# Reading a minibinder's interface with a cupin domain

The surface this binder covers is a stretch of β-strands and neighbouring loops on a (S)-ureidoglycine aminohydrolase cupin domain-containing protein. The binder is helical and 82 residues long. Every structure and effect described here is computed, and none is measured.

Target: MVARRTRSQVQVQASSAKAAMKIVVQRNPAEDVLKAKGVRSWPTWGCGVSKFPWTYQENETCYVLEGDVIVTPNGGEPVQIKAGDMATFPAGMSCTWDVKAPINKHYNFH

Starting binder: EEWIKELTKDVKKKFLKKLEKYKKNLNKFMDDFRKEFEKEFEKRFKKKFGEGASEELYQKYKNIANQAEHDLLVLLLRLLRQ

In silico complex, binder last:
Amino acid sequence: MVARRTRSQVQVQASSAKAAMKIVVQRNPAEDVLKAKGVRSWPTWGCGVSKFPWTYQENETCYVLEGDVIVTPNGGEPVQIKAGDMATFPAGMSCTWDVKAPINKHYNFH
Amino acid sequence: EEWIKELTKDVKKKFLKKLEKYKKNLNKFMDDFRKEFEKEFEKRFKKKFGEGASEELYQKYKNIANQAEHDLLVLLLRLLRQ
Repeated sequence: MVARRTRSQVQVQASSAKAAMKIVVQRNPAEDVLKAKGVRSWPTWGCGVSKFPWTYQENETCYVLEGDVIVTPNGGEPVQIKAGDMATFPAGMSCTWDVKAPINKHYNFH
Repeated sequence: EEWIKELTKDVKKKFLKKLEKYKKNLNKFMDDFRKEFEKEFEKRFKKKFGEGASEELYQKYKNIANQAEHDLLVLLLRLLRQ
């Protein structure tokens, strides 16, 4: 395991750079989290089953009301986001949205 | 996607003329902008493909239009926040 520690140190440095562009997901946040952020007053957006490229011009936090999507950052790992999840996407991230079930979500640019 | 570019240009012109009106109410701006963009998308999609277009075709162009709408909204919000 010692050799993996050395690779982990290099991996940690690379992970810190990737963390600046990582999708942050909070599964089924409690209502007080949603209320503190004002989530339910944000506008909504949705689409049907589809797959498309997407580029974030600003940070976006969303709360998924319905649906299921796999979002894969370019060069990164796929992330599943579904009803009840809150996700934050960093500005400048390009990704692929693979919508598996029609989605409806609150969203906010910051 | 030529018609989606024209849609985007037309909505951009409409809201650039109204920026002063929206300075104090960004939530109203976002709501009015989205309603107008989506109304124009539905009108132009129907005109181009008719009422019998498949759900698959509709979702294809809706996804393309959503990216265009998002990019334009971000641009206009930056102008409003200046």

Each design mutates the incumbent, the best binder so far, and is compared with it. Residues belong to the binder unless marked as the target's.

## Positions along the second and third helices

The starting binder has no reliable pose, so no contacts can be assigned to it. What happens to predicted binding with Asp31Asn, in helix 2?

Result: It probably stays level. Removing the charge leaves the pose uncertain, and the incumbent stands.

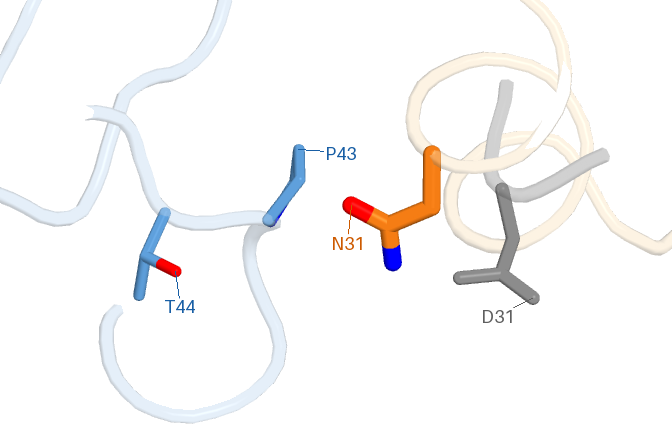
Asp31Asn near target Pro43 and Thr44, with the old side chain gray, the new one orange and target residues blue. Only one of the repeated predictions is pictured each time, with dashes for its possible hydrogen bonds; the text goes by what most predictions agree on, which may be fewer bonds.

Claim: Arg34Met, also in helix 2, binds about as well as the incumbent. True or false?

Result: False; it is predicted to bind worse. With no dependable pose, the cause is unclear.

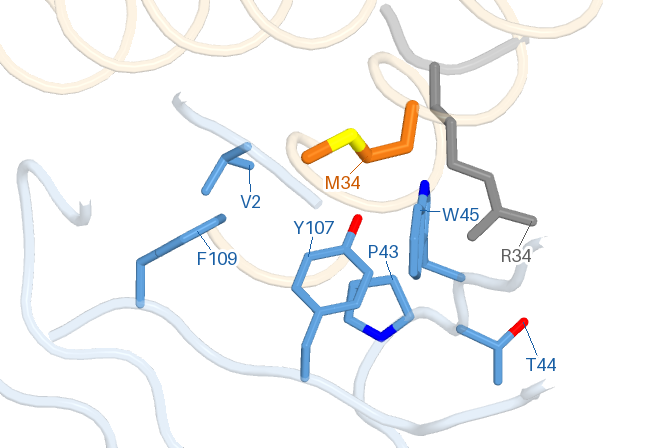
Arg34Met with target Pro43, Thr44, Trp45, Tyr107 and Phe109.

Is Arg81Met, near the end of helix 3, harmful or helpful?

Result: Harmful, the prediction suggests. A charge gives way to a hydrophobic chain, and the placement stays unresolved.

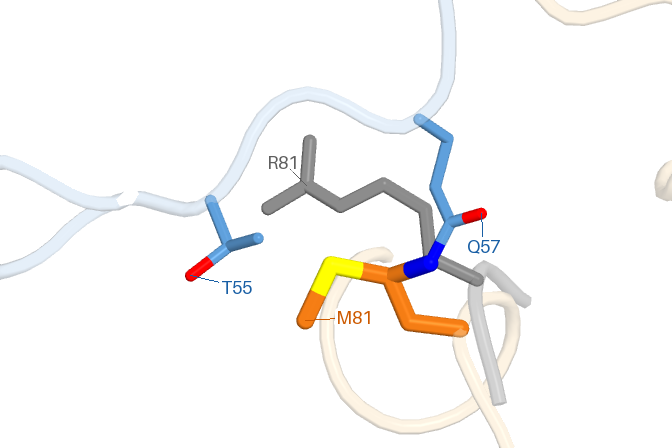
Arg81Met with target Thr55 and Gln57, the old binder overlaid on the new pose.

Is Lys60Tyr, early in helix 3, an upgrade?

Result: No, it is a predicted downgrade. There are no trustworthy contacts to explain it.

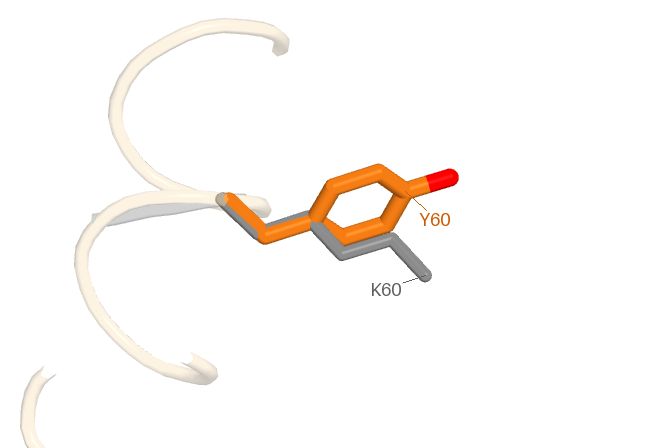
Lys60Tyr, the old binder overlaid on the new pose, with no target residue close enough to draw.

What happens to binding when helix 3 carries Val74Ile?

Result: Modelled binding deteriorates. The slightly larger side chain does not settle the pose.

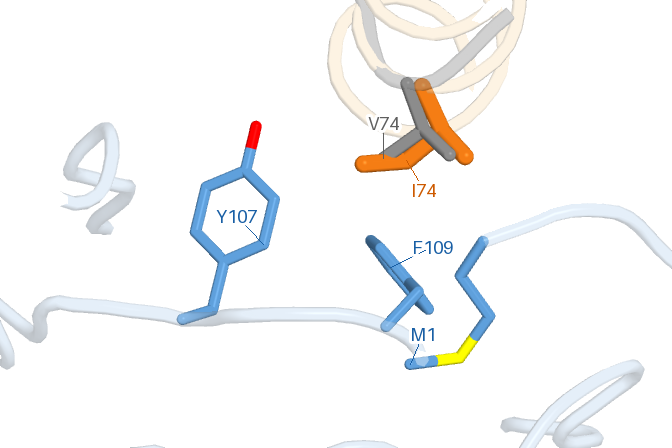
Val74Ile with target Met1, Tyr107 and Phe109, the old binder overlaid on the new pose.

Claim: Asp71Phe, in helix 3, leaves binding about the same. True or false?

Result: False; weaker binding is expected. Swapping the small acid for an aromatic ring yields no convincing interface.

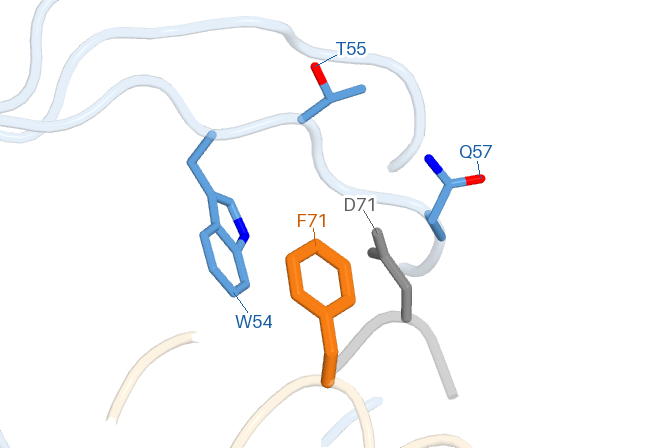
Asp71Phe with target Trp54, Thr55 and Gln57.

Is Asn63Arg, in the same helix, harmful or helpful?

Result: Harmful, by prediction. The binder still has no clear placement.

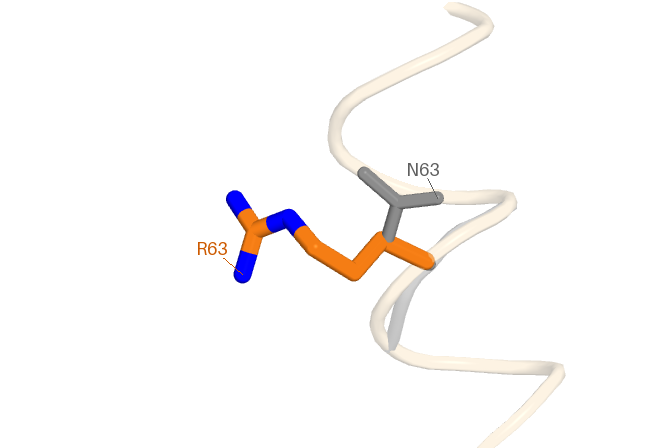
Asn63Arg, the old binder overlaid on the new pose, with no target residue close enough to draw.

Is Asn63His an upgrade?

Result: Yes, it is a predicted upgrade and becomes the incumbent. A confident pose appears, with His63 against target Phe52. A compact ring may fit this aromatic neighbour better than either a small amide or a long, charged arginine.

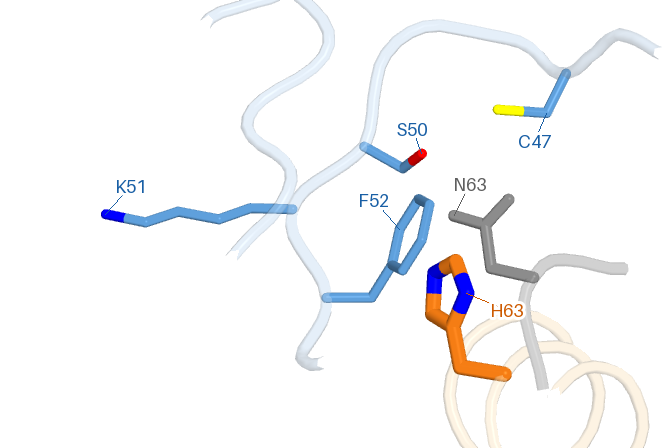
Asn63His with target Cys47, Ser50, Lys51 and Phe52.

## Around target Pro43

Neither Val11, in helix 1, nor Asp31 touches the target consistently. What happens to binding with Val11Leu/Asp31Asn?

Result: Predicted binding improves, and both mutations are carried forward. Leu11 still makes no stable target contact, while Asn31 grazes target Pro43. Asp31Asn made little difference earlier, but in a binder without His63, so neither mutation can take sole credit.

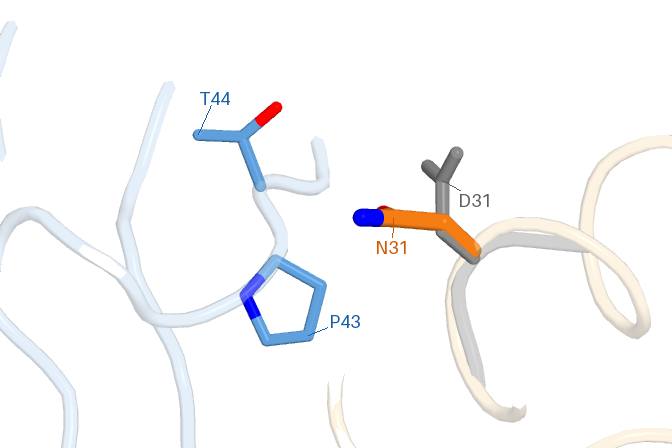
Asp31Asn with target Pro43 and Thr44.

## Around target Trp54 to Glu58

Gln67 rests on target Trp54 and Thr55 and hydrogen-bonds to the latter's backbone. Arg78 forms a salt bridge with target Glu58 and a hydrogen bond to the target Gln57 backbone. Claim: Gln67Asn/Arg78Asn binds about as well as the incumbent. True or false?

Result: False; it is predicted to bind far worse. The pose becomes unreliable. Both side chains shorten and may fall short of their partners, though their effects cannot be separated.

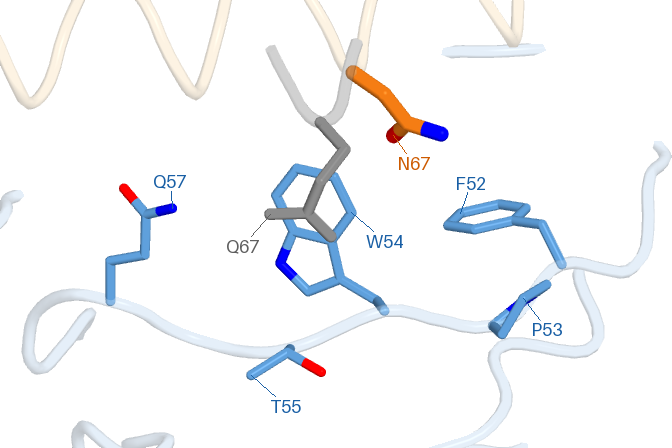
Gln67Asn with target Phe52, Pro53, Trp54, Thr55 and Gln57.

Is Arg78Tyr, which replaces that same partner of target Gln57 and Glu58, harmful or helpful?

Result: Harmful, according to the prediction. Tyr78 keeps no lasting target contact. Like asparagine, tyrosine has no positive charge to pair with the glutamate, which probably accounts for the loss.

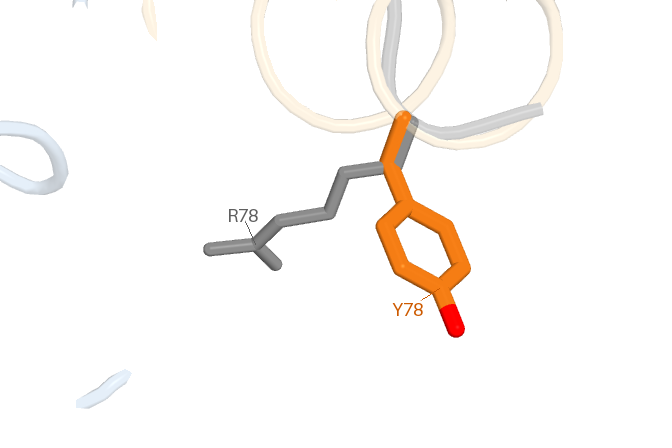
Arg78Tyr, the old binder overlaid on the new pose, with no target residue close enough to draw.

## Target Phe109 and its neighbours

Met30 lies against target Pro43 and Phe109, and Val74 against target Gln57 and Glu58. Is Met30Tyr/Val74Ile an upgrade?

Result: No, it is a predicted downgrade. Tyr30 keeps target Pro43 but trades Phe109 for Tyr107, while Ile74 adds target Phe109 to valine's contacts. Elsewhere, Asn66 leaves target Trp54, and Arg78 loses its hydrogen bond to the target Gln57 backbone. The added bulk may shift helix 3, but either mutation could be responsible.

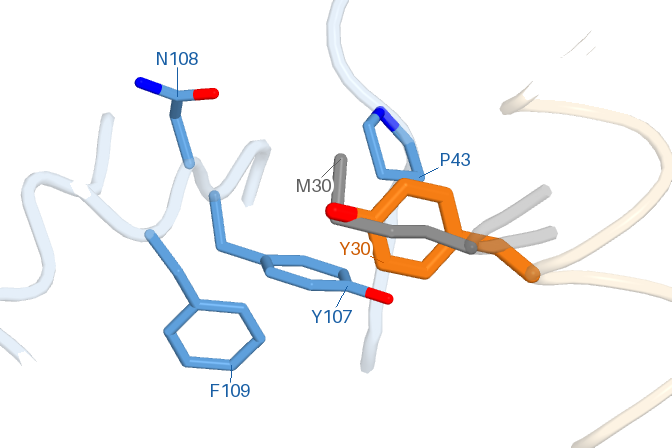
Met30Tyr with target Pro43, Tyr107, Asn108 and Phe109.

Leu73 also sits on target Phe109. What happens to binding with Leu73Ile?

Result: Computed binding stays about level, and leucine is retained. Ile73 touches the same ring, suggesting that either hydrophobic shape serves.

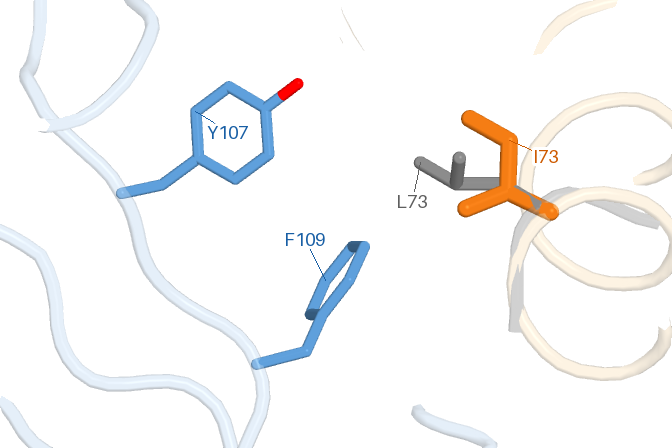
Leu73Ile with target Tyr107 and Phe109.

## Target Gln57

Asp71 packs against target Gln57 and hydrogen-bonds to it. Claim: Asp71His binds about as well as the incumbent. True or false?

Result: False; predicted binding is far worse. No dependable pose remains. A small carboxylate readily accepts a hydrogen bond from glutamine, and a ring may fit poorly here. The earlier setback with phenylalanine is consistent with that reading.

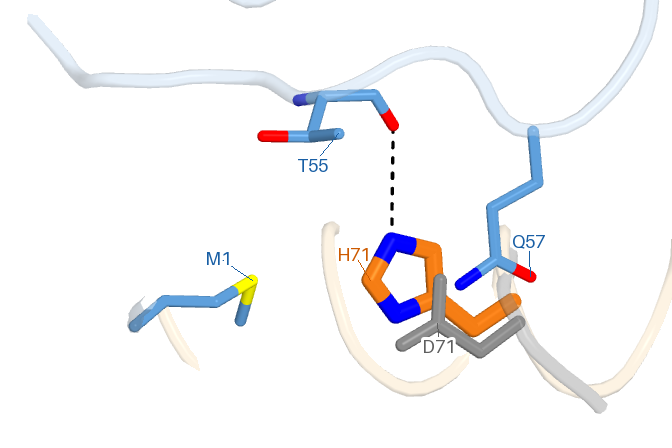
Asp71His with target Met1, Thr55 and Gln57.

## Target Ser41 to Pro43

Asn27 hydrogen-bonds to the target Ser41 backbone, and Met30 spans target Pro43 and Phe109. Is Asn27Ile/Met30Gln harmful or helpful?

Result: Very harmful, the prediction indicates. Confidence in the pose is lost. Isoleucine's side chain cannot hydrogen-bond, and glutamine brings a polar group to a hydrophobic patch. Either mismatch, or both, could be the cause.

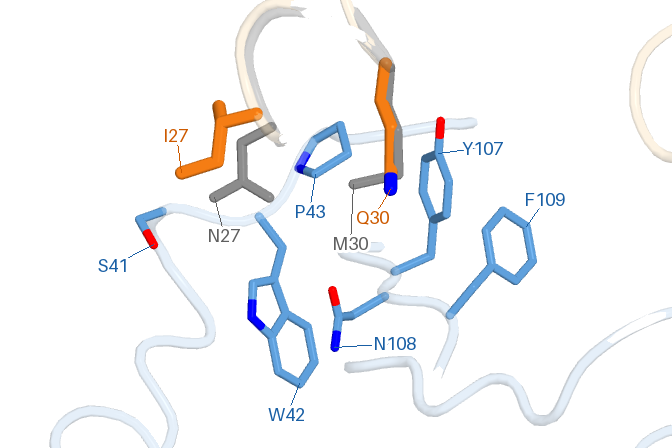
Asn27Ile/Met30Gln with target Ser41, Trp42, Pro43, Tyr107, Asn108 and Phe109, the variant overlaid on the earlier pose.

## Target Trp54 and Thr55

Gln67 touches target Trp54 and Thr55, with a hydrogen bond to the Thr55 backbone. Is Gln67Glu an upgrade?

Result: Yes, it is a large predicted upgrade and becomes the incumbent. Glu67 keeps target Trp54 but lets go of Thr55. On helix 2, Asn27 gains a hydrogen bond to the target Ser41 side chain, Asn31 gains one to its backbone, and Arg34 settles against target Pro43.

There are losses too: the hydrogen bonds from Arg34 and His70 to the backbones of target Thr44 and Gln57, respectively, and Asp71's packing on target Gln57. Glutamate keeps glutamine's length and may let the whole binder seat differently, but its own contacts do not explain the gain.

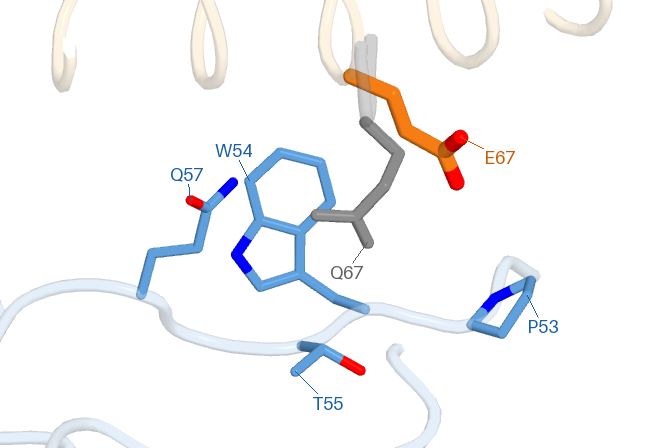
Gln67Glu with target Pro53, Trp54, Thr55 and Gln57.

## What this target wants from a binder

The best design overall is Val11Leu/Asp31Asn/Asn63His/Gln67Glu. It has a confidently modelled interface and is predicted to bind far better than the start.

Final binder: EEWIKELTKDLKKKFLKKLEKYKKNLNKFMNDFRKEFEKEFEKRFKKKFGEGASEELYQKYKHIANEAEHDLLVLLLRLLRQ

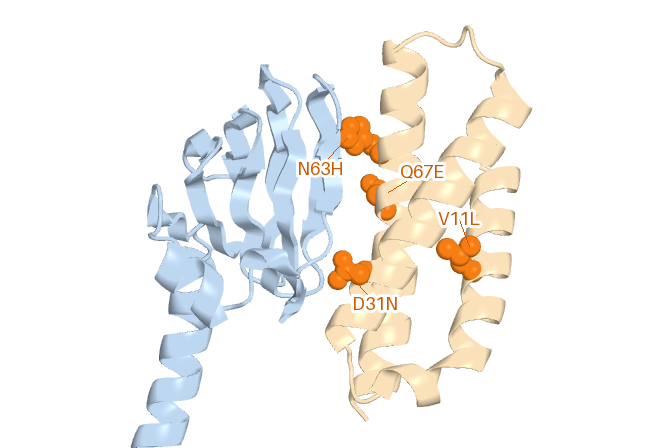
The whole final complex, with the target pale blue, the binder pale orange and side chains that differ from the start as orange spheres.

At the target's aromatic patch, the predictions favor histidine at binder position 63 and glutamate at 67. His63 packs against target Trp45, Cys47 and Phe52 and hydrogen-bonds to target Ser50, while Glu67 lies on target Trp54. Gln59, Lys62, Asn66 and His70 extend this face, though none was varied.

Further along helix 3, they favor a small acid at 71 for target Gln57 and a long, positive side chain at 78 for target Glu58. Arg81 forms a salt bridge with that same glutamate, and Val74 packs against both target residues.

Target Phe109 is covered by hydrophobic side chains from Met30, Leu73 and Leu77, with isoleucine tolerated at 73. On helix 2, the best model has amides at 27 and 31 hydrogen-bonding to target Ser41, and Arg34 lying along target Pro43, Thr44 and Tyr107.

The predictions argue against rings at 71, tyrosine at 78 and the pairs Gln67Asn/Arg78Asn, Met30Tyr/Val74Ile and Asn27Ile/Met30Gln. They also disfavor Arg34Met, Lys60Tyr, Asn63Arg, Val74Ile and Arg81Met, although these were tested singly only in a binder with no reliable pose.